Biochemist: The target is a putative quinol monooxygenase from Phaeobacter.

Target sequence: MQEAIIVTIKPIRETREAIISMLKEMIRKTQDFPGCLTARFLDSQDRKELVIFQVWDSSEALEAYLTWRAERGDFMQINDYIEEEQVFRTYSVLV

Starting nanobody, numbered sequentially: QVQLVESGGGLVQPGRSLRLSCAASGYTNIIILIAWYRQAPGKQRELVASIFRSKYTKYADSVKGRFTISRDNGKNTVYLQMNSLKPEDTAVYYCNVILVNYWGQGTQVTVSS

Predicted starting complex, target first:
Amino acid sequence: MQEAIIVTIKPIRETREAIISMLKEMIRKTQDFPGCLTARFLDSQDRKELVIFQVWDSSEALEAYLTWRAERGDFMQINDYIEEEQVFRTYSVLV
Amino acid sequence: QVQLVESGGGLVQPGRSLRLSCAASGYTNIIILIAWYRQAPGKQRELVASIFRSKYTKYADSVKGRFTISRDNGKNTVYLQMNSLKPEDTAVYYCNVILVNYWGQGTQVTVSS
Repeated sequence: MQEAIIVTIKPIRETREAIISMLKEMIRKTQDFPGCLTARFLDSQDRKELVIFQVWDSSEALEAYLTWRAERGDFMQINDYIEEEQVFRTYSVLV
Repeated sequence: QVQLVESGGGLVQPGRSLRLSCAASGYTNIIILIAWYRQAPGKQRELVASIFRSKYTKYADSVKGRFTISRDNGKNTVYLQMNSLKPEDTAVYYCNVILVNYWGQGTQVTVSS
């Protein structure tokens, strides 16, 4: 079953462009990770929220990707650039 | 300010069972990937079991068929059921919420005659 993940990030204003640059490069590489069907990086209209939206071919593929990112320290790397903890939510794809 | 508290460790004879618990509080996300690790004296910390989205489990080869990871629906509590314990299972057991790399203090499991 296809799985989606939505990650919501509130960037610190003074370093907003730095975290955007970092995440753009990470998400471009995500698009090539086994089982990734789509990966998008979105900005809110008021520029106060960044959203990562990904769809994966299976729960196994999504888990492998998240584990790989965590082992690299990638989630911890952005802590200095965000106002609060990232919000992660997962979904089963219905259509 | 996530707090992880492991419990349920103890001294047991070989062949007996223990059930470890990991209670998470202060976590605003739904826990989607959590694991049990163990570390024996003088050894590196090793993965024992993981659970993804309350459903998808993985186990180290050394514990397959003996250990079971699970969690309560709607609770931020994760369990490790350890059956047929062996002296080689002696270690401090830790839980880890992988996405945020938070660790508990650990709970000692000692399997000895």

Structural biologist: Every structure and effect on binding here is computed, with nothing measured.

Biochemist: The first trial is F52H+L99Y. The binder's Phe52, in CDR2, rests against target Ser59, Leu62, Glu63 and Leu66, and its Leu99, in CDR3, against Leu66, Phe75 and Phe88. Does this improve or worsen binding?

Structural biologist: The prediction is that it worsens it, so the starting design remains the parent. No reliable pose emerges. Both mutations bring polar groups to largely greasy surfaces, and either could be responsible.

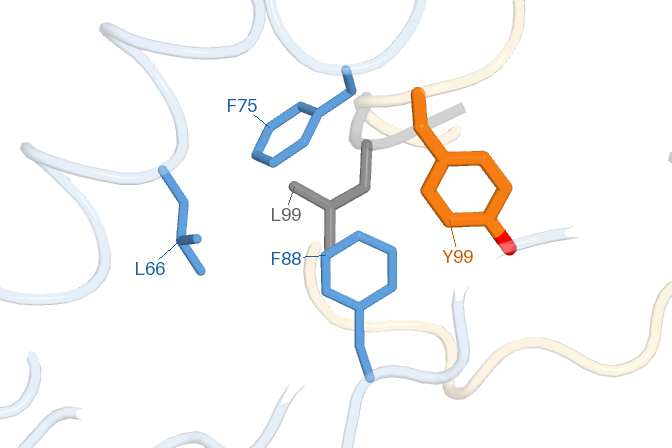
L99Y overlaid on the parent's pose near target Leu66, Phe75 and Phe88, with the old side chain gray, the new one orange and target residues blue. In every panel, a dashed line is a polar contact in that particular model; some don't hold up in repeat predictions, and the text doesn't count them.

Biochemist: In CDR1, Tyr27 grazes target Glu85, while Asn29 touches Val87 and hydrogen-bonds to Phe88's backbone. Ser54 in CDR2 has no lasting contact. How would Y27N+N29S+S54N fare?

Structural biologist: Likely better, and it becomes the parent. Asn27 hydrogen-bonds to target Glu85 and Gln86's backbone, Ser29 keeps the backbone bond and nestles against Val87 and Phe88, and Asn54 bonds to Glu3 and Ser59. Together, these small polar groups seem to outweigh binder Arg53 losing its salt bridge to Glu3 and its hold on Thr90.

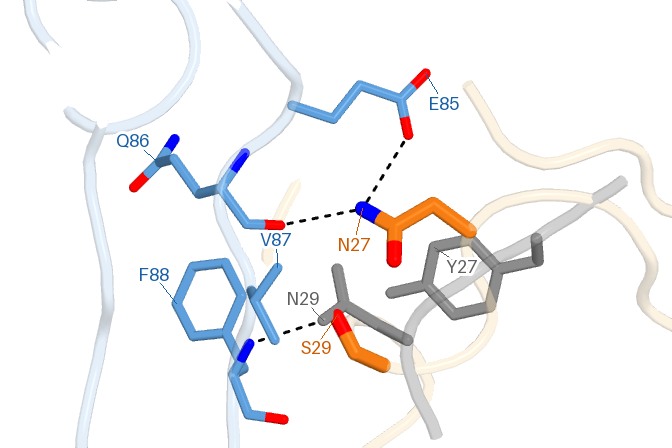
N29S and Y27N beside target Glu85, Gln86, Val87 and Phe88.

Biochemist: Does binding get worse or better with N27Y+R53E+Y56T? Asn27 holds target Glu85 and Gln86, Arg53 now only brushes Phe88 and Thr90, and Tyr56 lies on Ser59 and Glu60.

Structural biologist: Worse, most likely, and its placement is uncertain. It may suffer from losing Asn27's hydrogen bonds, shrinking the ring at 56, or bringing negative charge to an acidic surface.

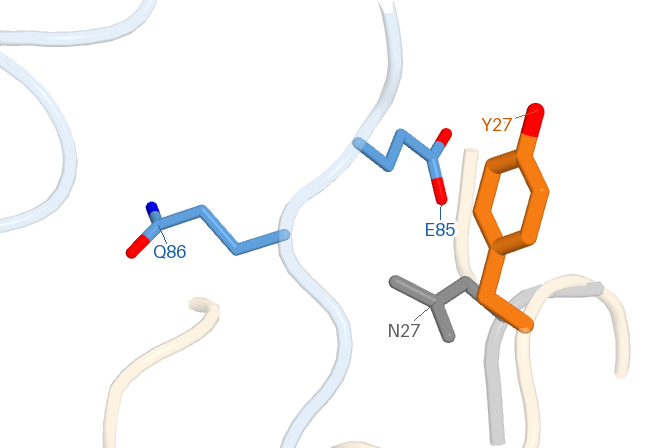
N27Y overlaid on the parent's pose, with target Glu85 and Gln86.

Biochemist: Is binding gained or reduced with S50H+F52L+L99I? Ser50 in CDR2 hydrogen-bonds to target Glu63, Phe52 touches Ser59 and Leu62, and Leu99 meets Leu66, Phe75 and Phe88.

Structural biologist: Gained, by a large predicted margin, making this the parent. His50 bonds to and leans on target Glu63, Leu52 touches Ser59 and Glu63, and Ile99 keeps leucine's partners. Binder Leu33 also reaches Leu66, and Tyr56 reaches Glu63. The binder may sit more snugly on that helix, though no mutation can be credited individually.

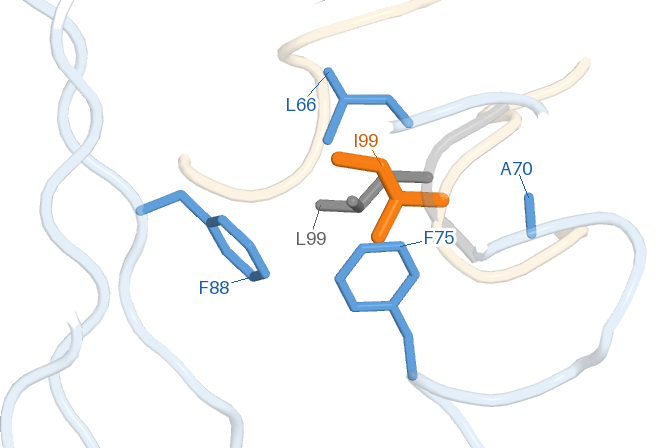
L99I among target Leu66, Ala70, Phe75 and Phe88.

Biochemist: Leu33 in CDR1 lies against target Glu63 and Leu66, and Asn54 bonds to Glu3 and Ser59. Does L33I+N54Q help or hurt?

Structural biologist: It is predicted to hurt badly, leaving no dependable pose. Both mutations conserve chemistry, so shape may matter: isoleucine branches nearer the backbone, and glutamine carries its amide farther out.

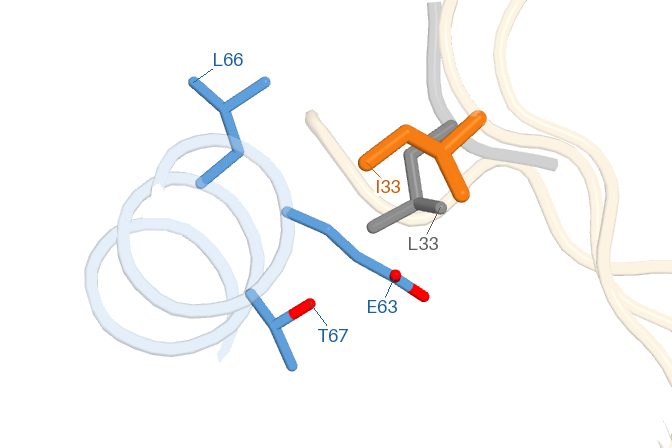
L33I near target Glu63, Leu66 and Thr67.

Biochemist: Ile99 occupies the patch of target Leu66, Phe75 and Phe88. Were the binder to carry I99F alone, how would it fare?

Structural biologist: Likely far worse than the parent. Phe99 keeps those partners and adds Arg69, while binder Ser29 loses Val87. The contacts hardly explain so large a drop, but a rigid ring may fit this patch poorly.

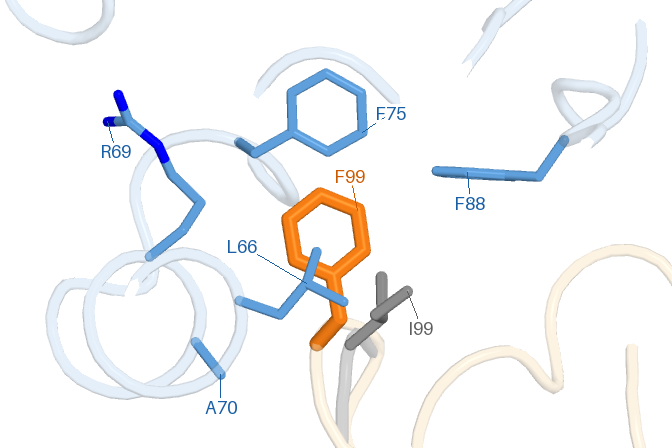
I99F among target Leu66, Arg69, Ala70, Phe75 and Phe88.

Biochemist: Worse or better with L33R+N54V? Again, Leu33 touches target Glu63 and Leu66, and Asn54 bonds to Glu3 and Ser59.

Structural biologist: Much worse, most likely, with no trustworthy pose. Valine's side chain cannot make those hydrogen bonds, and arginine may suit greasy Leu66 poorly despite the acid nearby.

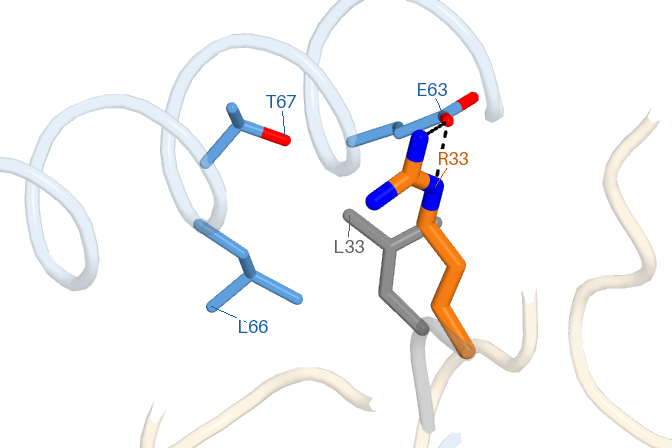
L33R near target Glu63, Leu66 and Thr67.

Biochemist: Ile31 in CDR1 has no persistent target contact, while His50 bonds to target Glu63. Is binding gained or reduced with I31L+H50S?

Structural biologist: Gained, in the prediction, and both are carried forward. Leu31 still makes no steady contact, Ser50 only skims Glu63, and binder Ser29 adds a bond to target Gln86's backbone. CDR1 may settle better, though the contacts explain little. His50 appears dispensable.

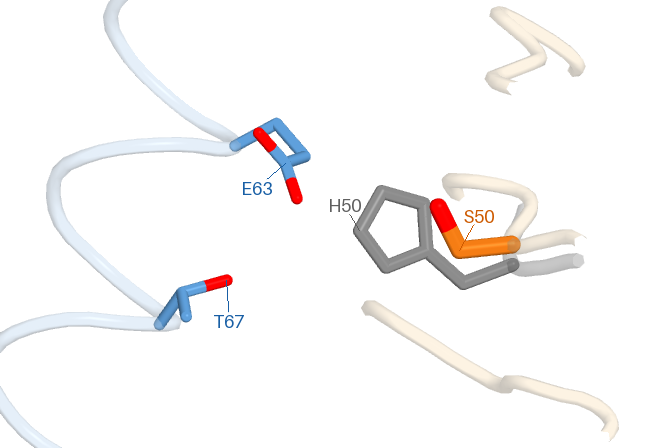
H50S beside target Glu63 and Thr67.

Biochemist: Ile30 in CDR1 touches target Phe88, and Tyr56 covers Ser59, Glu60 and Glu63. Does I30S+Y56W improve or worsen binding?

Structural biologist: It is expected to improve it, giving a new parent. Both new residues keep their predecessors' partners, though binder Leu52 leaves Glu63. Tryptophan's broader ring may cover the helix better, but Ser30 could contribute too.

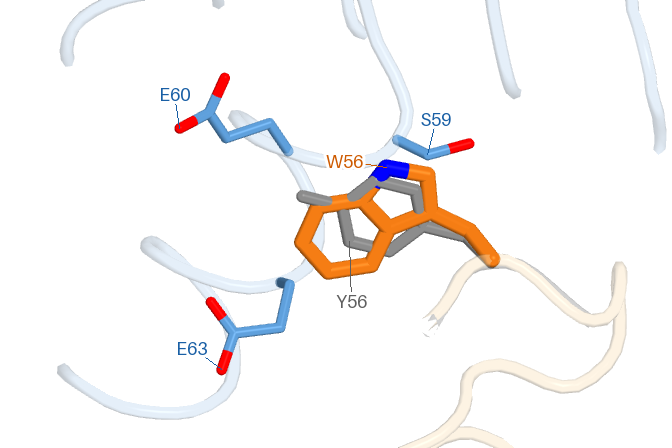
Y56W against target Ser59, Glu60 and Glu63.

Biochemist: How would N27R+N54K compare with the parent? Asn27 hydrogen-bonds to target Glu85, and Asn54 to Glu3 and Ser59.

Structural biologist: Likely far worse. Arg27 forms a salt bridge with target Glu84, and Arg53 regains one with Glu3, but Lys54 finds no stable partner. Binder Ser29 loses its bond to Phe88's backbone, and Ser30 and Ile32 lose contacts along that strand. Charge pairing apparently cannot replace the close fit.

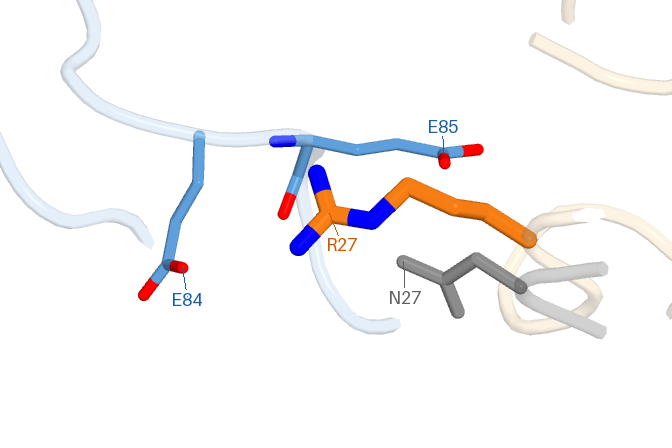
N27R beside target Glu84 and Glu85.

Biochemist: Ile32 in CDR1 touches target Ile5, Phe88 and Thr90, Leu33 meets Glu63 and Leu66, and Ser50 skims Glu63. Worse or better with I32V+L33F+S50P?

Structural biologist: Far worse, most likely. Val32 loses target Ile5, but the contacts otherwise look similar and leave the drop largely unexplained. Phe33 might crowd the helix, or proline might disturb the binder's own strand.

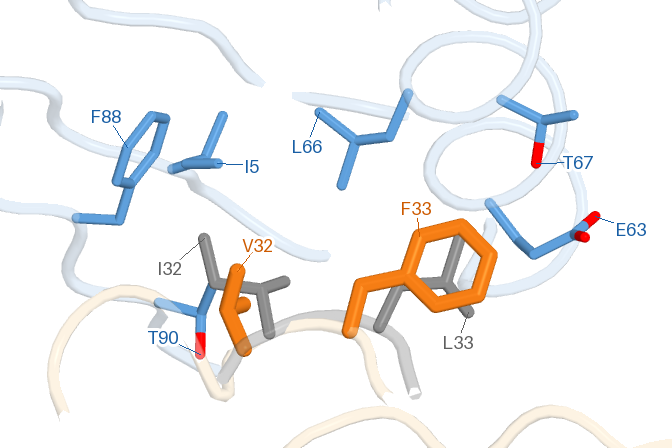
I32V and L33F with target Ile5, Glu63, Leu66, Thr67, Phe88 and Thr90.

Biochemist: Is binding gained or reduced with S29W+L33M+R53N? Ser29 holds target Val87 and Phe88, Leu33 touches Glu63 and Leu66, and Arg53 grazes Phe88, Arg89 and Thr90.

Structural biologist: Sharply reduced, by prediction. Met33 additionally reaches target Thr67 and Asn53 bonds to Thr90, but Trp29 has no firm contact, Asn27 releases Glu85 and Ser30 leaves Phe88. Tryptophan is plausibly too big for serine's place against the strand.

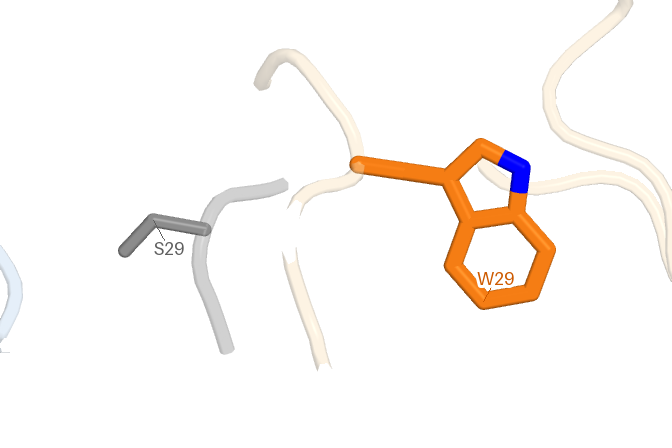
S29W with the old binder overlaid on the new pose, and no target residue near enough to draw.

Biochemist: Asn27 bonds to target Glu85, Ser29 sits on Val87 and Phe88, and Ser50 brushes Glu63. Does N27V+S29T+S50V strengthen or weaken binding?

Structural biologist: It weakens it greatly in the prediction, and the binder docks differently. Neither valine engages the target steadily, and Thr29 keeps only the bond to Phe88's backbone. Losing Asn27's amide and adding branching at 29 could both loosen CDR1.

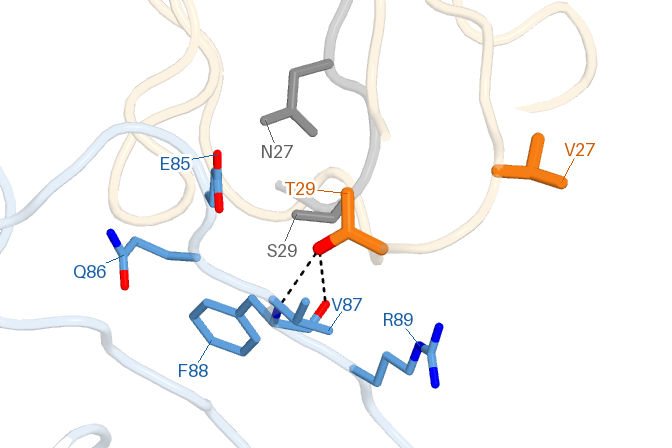
S29T and N27V near target Glu85, Gln86, Val87, Phe88 and Arg89.

Biochemist: Asn54 bonds to target Glu3 and Ser59, Trp56 covers Ser59, Glu60 and Glu63, and Val100 in CDR3 grazes Met76. How would N54Y+W56N+V100A fare?

Structural biologist: Likely far below the parent. Tyr54 and Asn56 both disengage, while Ala100 still grazes Met76. Binder Lys58 loses its salt bridge to Glu63, and Ser29 its bond to Phe88. Despite some new contacts elsewhere, CDR2 seems to need its amide and ring where they were.

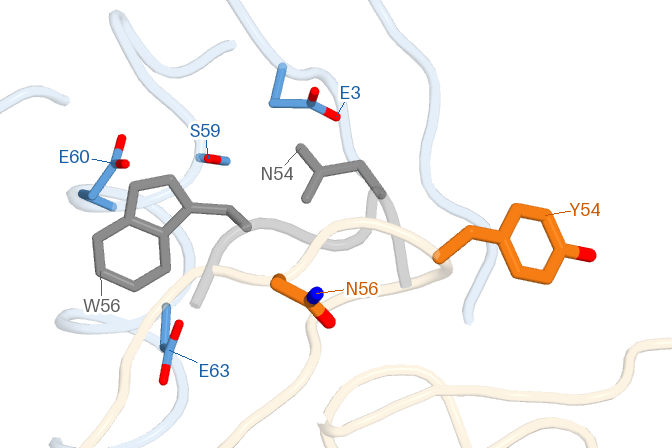
W56N and N54Y near target Glu3, Ser59, Glu60 and Glu63.

Biochemist: Worse or better with S29L+L33Q+L52F? Ser29 contacts target Val87 and Phe88, Leu33 contacts Glu63 and Leu66, and Leu52 contacts Ser59.

Structural biologist: Considerably worse, most likely. The pose shifts, taking Leu29 to target Leu62, Glu63, Leu66 and Phe88, and Phe52 to Ala70 and Glu71, with Gln33 just reaching Ala70. Binder Asn27 and Asn54 lose their bonds to Glu85 and Glu3, a cost the new packing apparently cannot repay.

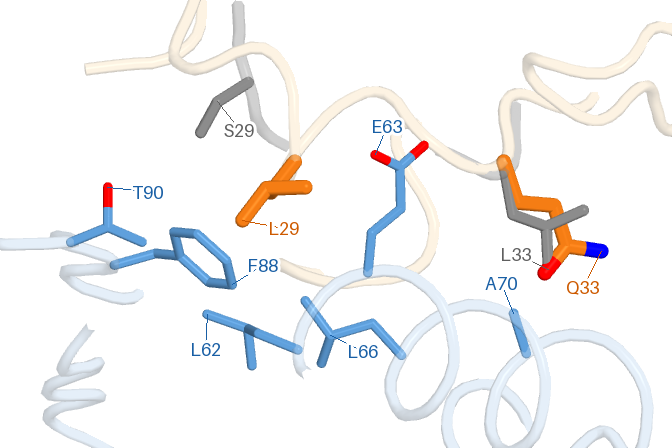
S29L and L33Q, with the old binder overlaid on the new pose, near target Leu62, Glu63, Leu66, Ala70, Phe88 and Thr90.

Biochemist: Is binding gained or reduced with S29M+W56T? Ser29 bonds to target Phe88's backbone, and Trp56 lies over Ser59, Glu60 and Glu63.

Structural biologist: Reduced, the prediction says. In a different pose, Met29 lies between the target's Ser59-to-Leu66 helix and Phe88 and Thr90, while Thr56 has no lasting partner. Methionine's broad contact seems a poor trade for the backbone bond and the ring.

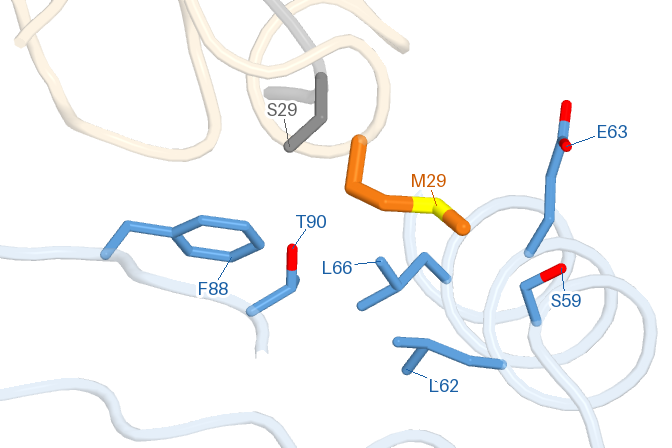
S29M, with the old binder overlaid on the new pose, among target Ser59, Leu62, Glu63, Leu66, Phe88 and Thr90.

Biochemist: Does S29L alone improve or worsen binding? It replaces the serine that touches target Val87 and bonds to Phe88's backbone.

Structural biologist: It is predicted to worsen it. The binder again changes pose, with Leu29 against target Leu62, Glu63, Leu66 and Phe88 and the backbone bond gone. Here the mutation is isolated, suggesting that the parent's arrangement favors a small polar residue at 29.

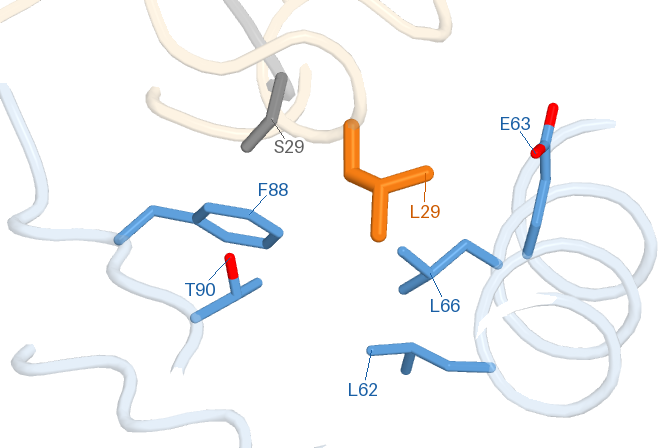
S29L, with the old binder overlaid on the new pose, among target Leu62, Glu63, Leu66, Phe88 and Thr90.

Biochemist: Ile99 rests on target Leu66, Phe75 and Phe88. How would the binder fare with I99L?

Structural biologist: Likely better, so the mutation is kept. Leu99 retains target Phe75 and Phe88 and exchanges Leu66 for Arg69, while binder Leu52 gains Leu62. Leucine's branching may fit more comfortably. This also suggests that the earlier gain with S50H+F52L+L99I owed more to Leu52, the only one retained, though the background has changed.

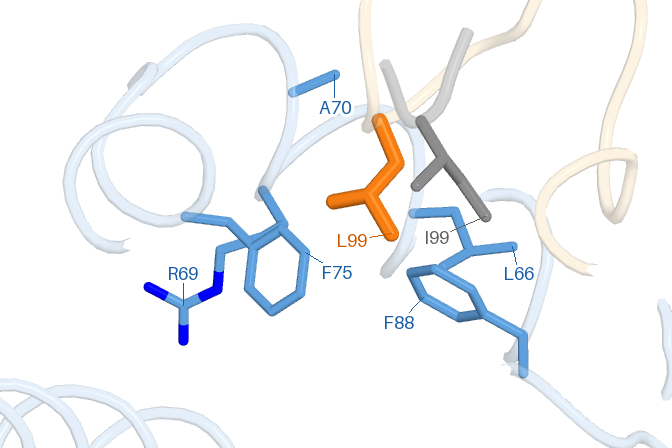
I99L among target Leu66, Arg69, Ala70, Phe75 and Phe88.

Biochemist: Which design comes out best overall?

Structural biologist: That one, with Y27N+N29S+I30S+I31L+F52L+S54N+Y56W relative to the start. It is predicted to bind far better than the starting design, with a confidently modelled interface.

Final sequence: QVQLVESGGGLVQPGRSLRLSCAASGNTSSLILIAWYRQAPGKQRELVASILRNKWTKYADSVKGRFTISRDNGKNTVYLQMNSLKPEDTAVYYCNVILVNYWGQGTQVTVSS

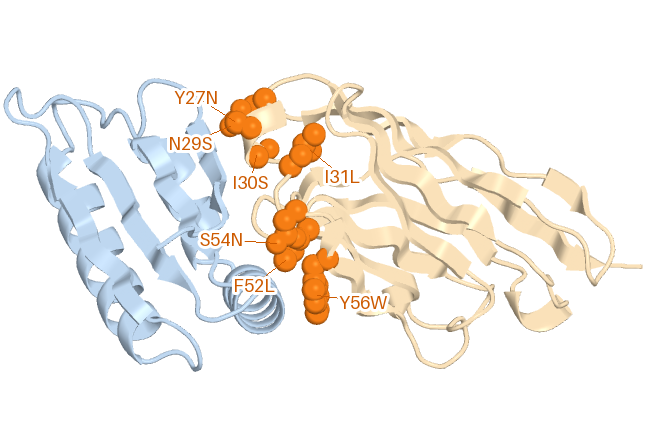
The final complex, with the target pale blue, the binder pale orange and side chains that differ from the start as orange spheres.

Biochemist: What does this target want from a binder?

Structural biologist: The predictions favor small polar residues along the target's Glu85-to-Phe88 stretch: Asn27 bonding to Glu85 and Gln86, and Ser29 to Phe88's backbone, with Ser30 and Ile32 also against Phe88. Around the target's Ser59-to-Leu66 helix, they favor leucines at binder positions 33 and 52, Asn54 bridging Glu3 and Ser59, a broad ring at 56, and Lys58 paired with Glu63. Target Phe75 and Phe88 suit an aliphatic residue at binder position 99, preferably leucine.

They disfavor bulk at 29, aromatic rings at 99, and trading the asparagines for long positive side chains. Every variant replacing Leu33 or Asn54, or shrinking the ring at 56, also fared worse, though always with other mutations present. Extra contacts offer little predicted benefit when they displace the hydrogen bonds that position CDR1 and CDR2.